# Antibody variants against the IPT/TIG domain of Suppressor of Hairless

The target is the IPT/TIG domain of Suppressor of Hairless, the transcription factor of the Notch pathway in Drosophila melanogaster. Its binding site combines a largely hydrophobic surface of beta strands with a polar, charged loop. The binder is an antibody Fv, with heavy chain (HC) and light chain (LC) each numbered sequentially. All structures and binding outcomes described here come from computation, not experiment.

Target sequence: PIVNSLNLNGGGDVAMLELSGDNFTPHLQVWFGDVEAETMYRCTETLLCVVPEISQFRGEWLWVRQPTQVPISLVRNDGIIYATGLTFTYT

Starting design: VH: EVQLVQSGAEVKKPGSSVKVSCKASGGSLSYVNISWVRQAPGQGLEWMGVIIPLFGKTNYAQKFQGRVTITADESTSTAYMELSSLRSEDTAVYYCARGNYVEETGRLDHYWGQGTLVTVSS VL: NFMLTQPHSVSESPGKTVTISCTRSSGSIGDGYVQWYQQRPGSAPTTVIYDGSKRPSGVPDRFSGSIDSSSNSASLTISGLKTEDEADYYCQSFDDSVKSRVFGGGTKLTVL

Here is the predicted structure of the unmutated complex.
Amino acid sequence: PIVNSLNLNGGGDVAMLELSGDNFTPHLQVWFGDVEAETMYRCTETLLCVVPEISQFRGEWLWVRQPTQVPISLVRNDGIIYATGLTFTYT
Amino acid sequence: EVQLVQSGAEVKKPGSSVKVSCKASGGSLSYVNISWVRQAPGQGLEWMGVIIPLFGKTNYAQKFQGRVTITADESTSTAYMELSSLRSEDTAVYYCARGNYVEETGRLDHYWGQGTLVTVSS
Amino acid sequence: NFMLTQPHSVSESPGKTVTISCTRSSGSIGDGYVQWYQQRPGSAPTTVIYDGSKRPSGVPDRFSGSIDSSSNSASLTISGLKTEDEADYYCQSFDDSVKSRVFGGGTKLTVL
């Protein structure tokens, strides 16, 4: 799988991130740093996920002040990790 | 080239514990998974569990739940498997195996350690 | 929970082609990623196929893997068989229901 871009779509209480790319499967979960996001498979080019609240972060990410920038990863259900090379910034 | 080097053979008594190490030379544990697999004499491969060190996330085979603990130390690039309450049927060669996806080549790098013989006898 | 069934042994002559099967007992073979491992006597396993059909670096292209939905099985095919291919071969897949990796029982390949 390859992620080409991220599109933040949100307001109010819940923010959604759209991942546009290629070779996505239903077996992938989106991770923000060390936090697993609720992920929805749309098609081979699109994943959607719920942006985790900043309070969920732990370990090395607990210390990052605002704005917080975290790497985005795709994790396969058998544990293979795909680093996307993209980051998400919390404001 | 990455190598996985495991600790040496051990002889243990029933009821004791063993801790086997698996050190990655030439690489870090970031974005990898480390599995532990054992093989009793003359038998096939048996999966014990996995750790994703970056997340501290583990999964264990049901057979070993409660007796196995898999950990990792990022600073030394070393994973550990500890098996407690040893029995004679735990006599086996214990392997670590590492998988990580390499974006530059589009391939999965997959390496196995040399194995560690653990003999449980009274 | 599922099992992976392999033949206990297969044999073939040098230069020929052999296929080792790996049949999944329940659920679809396509629901898990299938790996194949080679283990020569006295040695640690090595990976020859991952994700059903892909080869790691350094594995010759005479090793190939495939998935057959109709028989609910995976296959490892070794063409141009060499005496150095004599080894035990294991398939492995992932059982998402219990978050566990499942190995087949292994197949001893003899090159005569």

In the starting model, the HC covers target Trp31, Val75 and the stretch from Gly79 to Ala83, while the LC meets target Arg76, Asn77 and Asp78. Each round alters the best design so far, called the template, and is compared with it.

## The strand from target Ile80 to Ala83

Round 1 changes HC leucine 108, a CDR-H3 residue resting against target Ile80, to isoleucine. The variant is predicted to bind better and becomes the template. HC Ile108 touches the same target residue, so the contacts alone do not explain the gain, although branching closer to the backbone may subtly alter the fit.

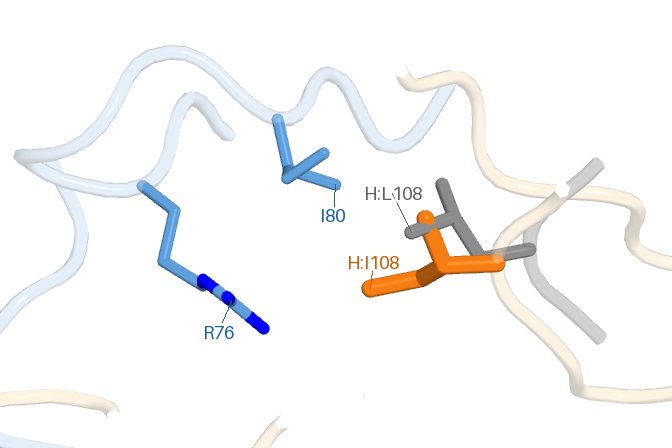
HC leucine 108 to isoleucine is shown near target Arg76 and Ile80, with the old side chain gray, the new one orange and target residues blue. Each close-up shows one of several predicted models, with close polar atoms joined by dashes; the description keeps to bonds found in a majority of the models.

Round 2 pairs HC tyrosine 31 to phenylalanine with HC tyrosine 101 to leucine. The first tyrosine, in CDR-H1, lies on target Ile81 and Ala83, and the second, in CDR-H3, lies on target Tyr82. The pair underperforms the template in silico by a wide margin and is dropped. Both new side chains keep the same partners. Loss of aromatic packing against target Tyr82 is a plausible cause, but this round does not separate the changes.

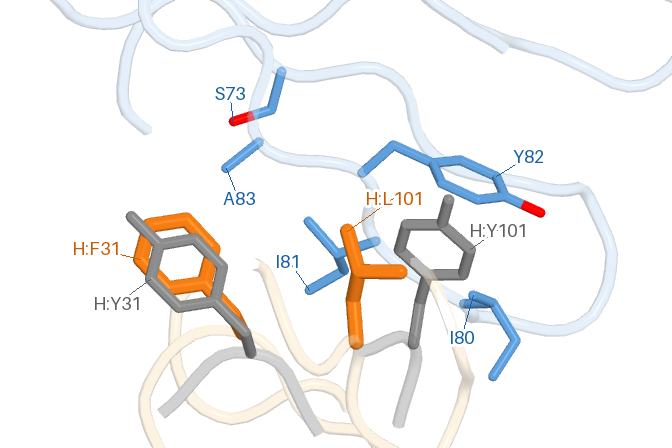
HC tyrosine 31 to phenylalanine and tyrosine 101 to leucine are shown with target Ile81, Tyr82 and Ala83.

Round 3 combines HC tyrosine 31 to aspartate, HC isoleucine 108 to leucine and LC phenylalanine 94 to tyrosine. In the template, HC Tyr31 touches target Ile81 and Ala83, HC Ile108 touches Ile80, and LC Phe94, in CDR-L3, touches Asn77 and Asp78. Predicted binding is far worse, and the template stands. The variant cannot be placed reliably on the target, so its contacts are unknown. A carboxylate may be costly to desolvate beside target Ile81 and Ala83, though no single change can be blamed.

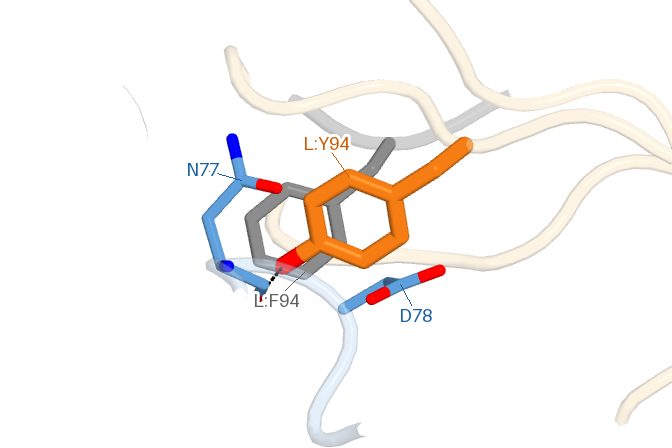
LC phenylalanine 94 to tyrosine is shown with target Asn77 and Asp78.

## The turn around target Asp78

Round 4 changes LC arginine 101 to phenylalanine. The arginine, in CDR-L3, forms a hydrogen bond to the backbone of target Asp78. The variant performs about as well as the template in silico and is not retained. The ring lies against target Asp78 without that bond, suggesting that packing roughly makes up for the lost polar contact.

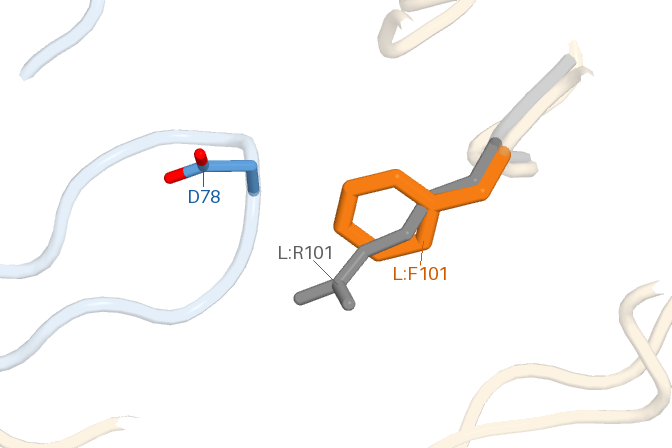
LC arginine 101 to phenylalanine is shown beside target Asp78.

Round 5 brings together HC isoleucine 52 to leucine, LC phenylalanine 94 to tyrosine and LC arginine 101 to phenylalanine. HC Ile52, in CDR-H2, covers target Gly79 and Ile81, LC Phe94 rests on Asn77 and Asp78, and LC Arg101 bonds to the Asp78 backbone. This combination outperforms the template in silico, and all three changes are carried forward.

HC Leu52 keeps the same partners, and nearby HC Phe55 now reaches target Ile81. LC Tyr94 preserves the ring's packing and adds a hydrogen bond to the backbone of target Asn77, while LC Phe101 leans on Asp78. The gain may reflect a closer fit on both sides of the turn, with the share of each change unresolved.

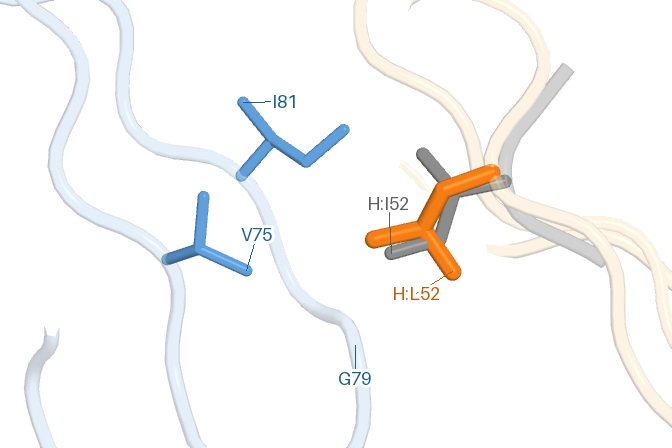
HC isoleucine 52 to leucine is shown with target Val75, Gly79 and Ile81.

## CDR-H3 and the interface rim

Round 6 changes HC glycine 99 to serine and HC arginine 107 to glutamate, both in CDR-H3. The glycine only grazes target Ile80, and the arginine has no persistent partner on the target. The variant is predicted to bind better and takes over as the template. HC Ser99 remains marginal and HC Glu107 makes no lasting contact, leaving the gain without a direct explanation. An effect on loop shape or overall charge is possible.

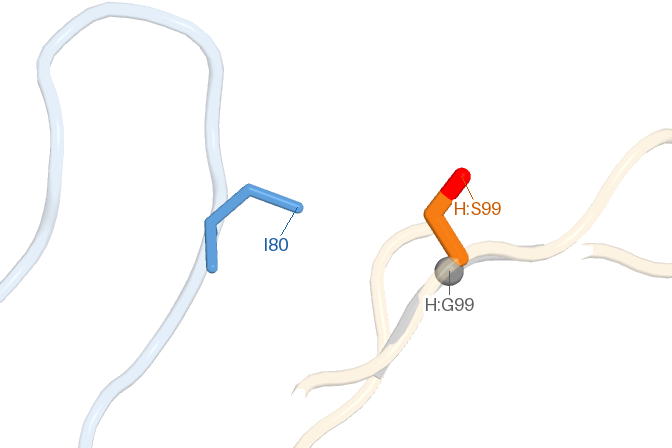
HC glycine 99 to serine is shown near target Ile80.

Round 7 changes HC aspartate 109 to lysine in CDR-H3, LC glycine 32 to serine in CDR-L1 and LC proline 56 to serine in CDR-L2. None of the original residues consistently touches the target. Predicted binding is essentially unchanged, so the template is kept. The replacements also stay out of steady contact, which probably accounts for their tolerance. Elsewhere, LC Asp96 loses touch with target Asn77.

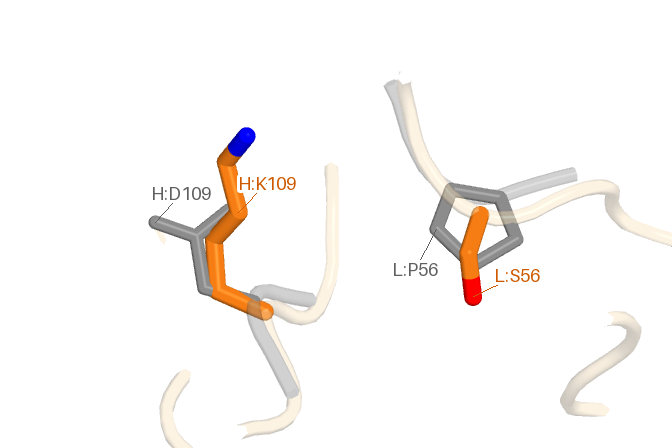
HC aspartate 109 to lysine and LC proline 56 to serine are shown, with no target residue near enough to draw.

Round 8 changes only HC tyrosine 101, the partner of target Tyr82, to serine. The variant underperforms in silico and is set aside. HC Ser101 still touches target Tyr82 and gains a hydrogen bond to the Ile81 backbone. HC Glu103 also bonds to the backbone of target Gly85, while LC Asp96 parts from Asn77. The new bonds apparently cannot replace a broad aromatic face, a reading consistent with round 2.

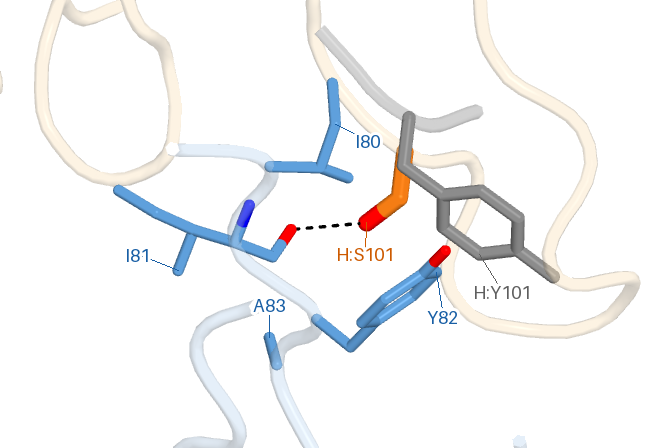
HC tyrosine 101 to serine is shown with target Ile80, Ile81, Tyr82 and Ala83.

## Contacts across the turn and strand

Round 9 returns LC tyrosine 94 to phenylalanine. The tyrosine lies against target Asn77 and Asp78 and bonds to the Asn77 backbone. The two designs are about level in silico, and the template keeps its tyrosine. Phenylalanine preserves the packing without the bond. HC Asn33 no longer rests on target Gly79, nor LC Asp96 on Asn77. The hydroxyl thus seems dispensable and is unlikely to explain round 5 by itself.

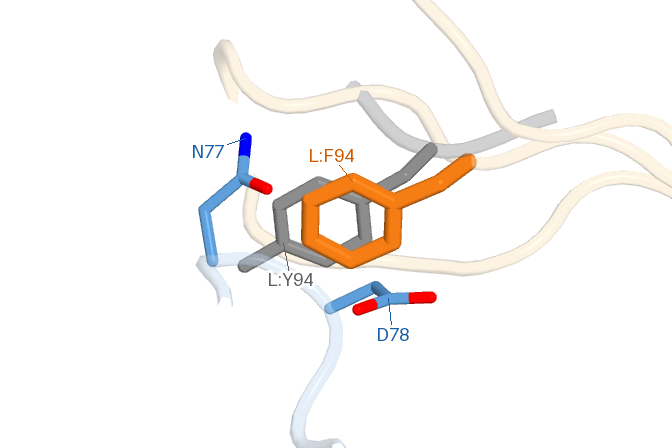
LC tyrosine 94 to phenylalanine is shown beside target Asn77 and Asp78.

Round 10 changes HC tyrosine 31, which covers target Ile81 and Ala83, to phenylalanine. The variant is predicted to bind about equally well and is not adopted. The ring retains both partners, so this hydroxyl also appears to add little. Although the template has changed since round 2, the result points to HC Leu101 as the likelier source of that loss.

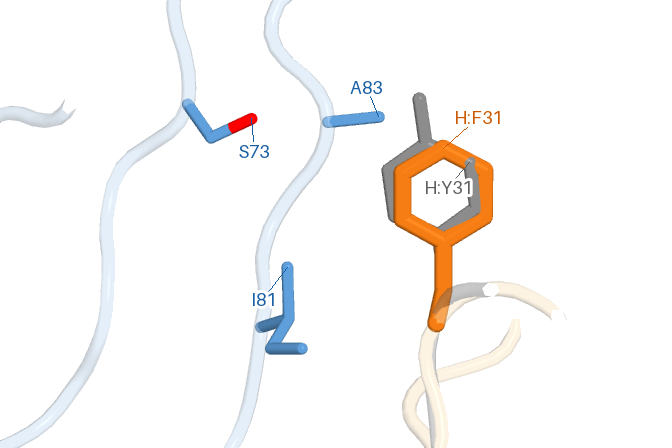
HC tyrosine 31 to phenylalanine is shown with target Ser73, Ile81 and Ala83.

Round 11 couples HC serine 28 to asparagine with HC serine 99 to arginine. The former, in CDR-H1, has no regular target contact, and the latter just brushes target Ile80. Computed binding holds steady, leaving the template in place. HC Asn28 finds no stable partner, but HC Arg99 lies on target Ile80 and engages Asp78 through a salt bridge and a backbone hydrogen bond. HC Asn33 gains a bond to that backbone and loses its packing on target Gly79. The new arginine also approaches target Arg76, and repulsion between them may cancel the benefit.

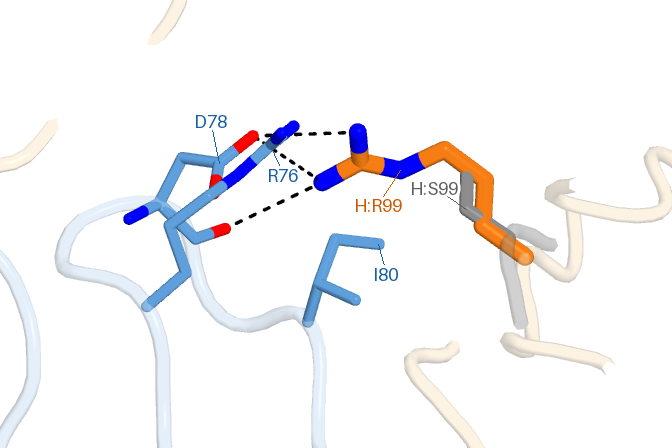
HC serine 99 to arginine is shown with target Arg76, Asp78 and Ile80.

Round 12 changes HC tyrosine 101 to isoleucine and LC tyrosine 94 to threonine. The HC ring contacts target Tyr82, while the LC tyrosine contacts Asn77 and Asp78 and bonds to the Asn77 backbone. The variant is predicted to bind worse and is discarded. HC Ile101 touches target Ile80 and Tyr82, and LC Thr94 keeps its neighbors but lacks the bond. LC Tyr33 gains a hydrogen bond to target Thr25, while LC Asp51 comes near the similarly charged Asp78. Losing the HC ring fits the earlier declines, though the threonine or the repulsion could contribute.

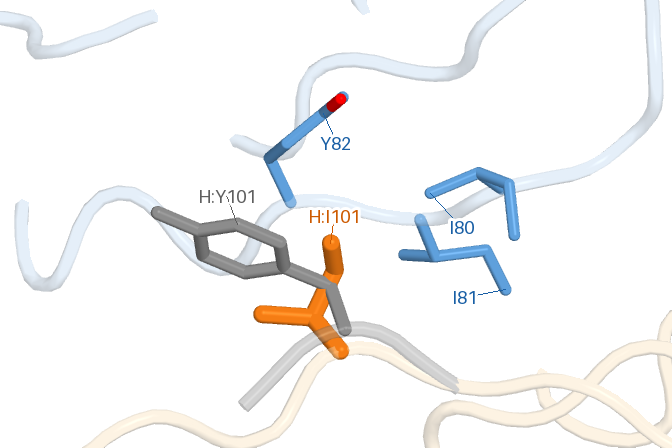
HC tyrosine 101 to isoleucine is shown with target Ile80, Ile81 and Tyr82.

Round 13 joins HC tyrosine 31 to phenylalanine with LC tyrosine 94 to asparagine. The first tyrosine sits on target Ile81 and Ala83, and the second on Asn77 and Asp78. In silico the variant roughly matches the template, which is retained. HC Phe31 touches only target Ala83, with HC Leu54 picking up Ile81. LC Asn94 hydrogen bonds to the backbone and side chain of target Asn77 and rests on Asp78. The backbones of HC Phe55 and LC Gly30 gain bonds to target Trp61 and His27, respectively. These polar contacts may compensate for the missing LC ring.

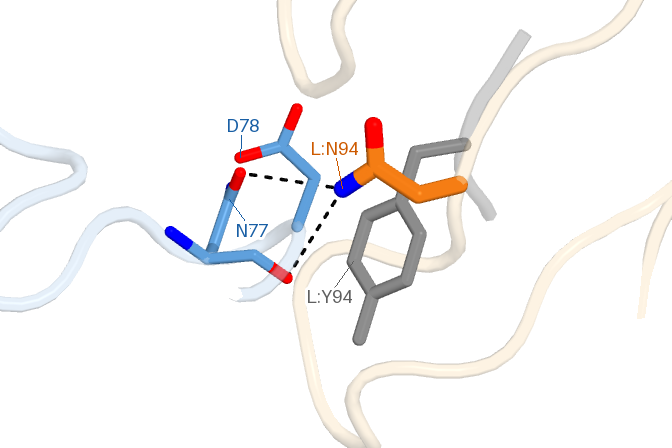
LC tyrosine 94 to asparagine is shown with target Asn77 and Asp78.

Round 14 changes HC isoleucine 108 to leucine, HC aspartate 109 to lysine and, in CDR-L1, LC glycine 30 to threonine. Only the isoleucine has a steady partner, target Ile80. No clear difference in binding is predicted, and none of the changes is kept. HC Leu108 still meets target Ile80, the other two remain unengaged, and HC Leu52 loses contact with Ile81. The advantage of isoleucine in round 1 may depend on its surroundings or be masked by the accompanying changes.

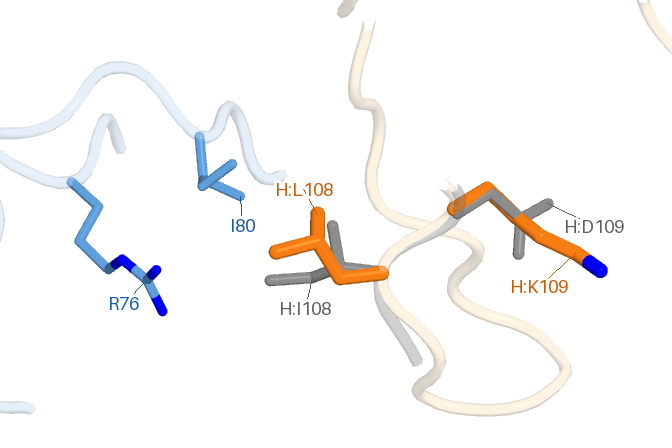
HC isoleucine 108 to leucine and aspartate 109 to lysine are shown with target Arg76 and Ile80.

Round 15 changes HC tyrosine 31, over target Ile81 and Ala83, to asparagine. The variant is on a par with the template in silico and does not replace it. HC Asn31 touches only target Ile81, while HC Leu54 gains contacts with Trp63 and Ile81 that may offset the smaller side chain. A ring therefore seems optional here. If aspartate contributes to the loss in round 3, its charge is a likelier cause than its size.

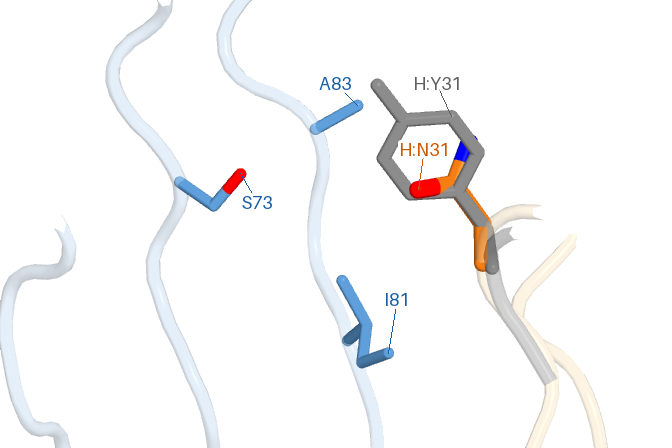
HC tyrosine 31 to asparagine is shown with target Ser73, Ile81 and Ala83.

## The whole interface

The best design is the template from round 6, which is predicted to bind far better than the start and has a confidently modelled interface. It carries HC Leu52, Ser99, Glu107 and Ile108, together with LC Tyr94 and Phe101.

Final design: VH: EVQLVQSGAEVKKPGSSVKVSCKASGGSLSYVNISWVRQAPGQGLEWMGVILPLFGKTNYAQKFQGRVTITADESTSTAYMELSSLRSEDTAVYYCARSNYVEETGEIDHYWGQGTLVTVSS VL: NFMLTQPHSVSESPGKTVTISCTRSSGSIGDGYVQWYQQRPGSAPTTVIYDGSKRPSGVPDRFSGSIDSSSNSASLTISGLKTEDEADYYCQSYDDSVKSFVFGGGTKLTVL

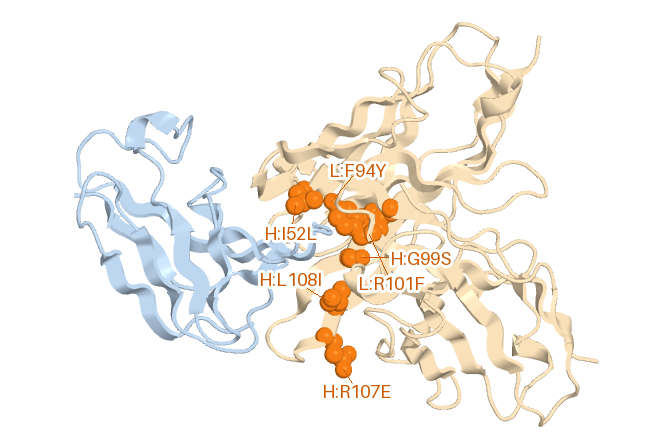
The final complex is shown with the target pale blue, the binder pale orange and side chains that differ from the start as orange spheres.

The predictions favor hydrophobic coverage of the target's strands. The clearest preference is for HC Tyr101 against target Tyr82, since every variant replacing it underperforms. Aliphatic side chains suit HC 108, with isoleucine on target Ile80, and HC 52, with leucine over Gly79 and Ile81. HC 31 accepts neutral residues, whether tyrosine, phenylalanine or asparagine. At the target's turn, LC 94 accommodates those same three, and LC 101 takes phenylalanine or arginine. Other modelled contacts remain untested, including HC Phe55 on target Trp31 and Val75, the hydrogen bond from HC Asn33 to Gly79, and the salt bridge from LC Asp51 to Arg76.

The predictions argue against small or aliphatic residues at HC 101 and, less certainly, against a negative charge at HC 31. Added hydrogen bonds or salt bridges do not reliably improve computed binding, particularly where target Arg76 and Asp78 lie so close that a charge attracted to one may be repelled by the other.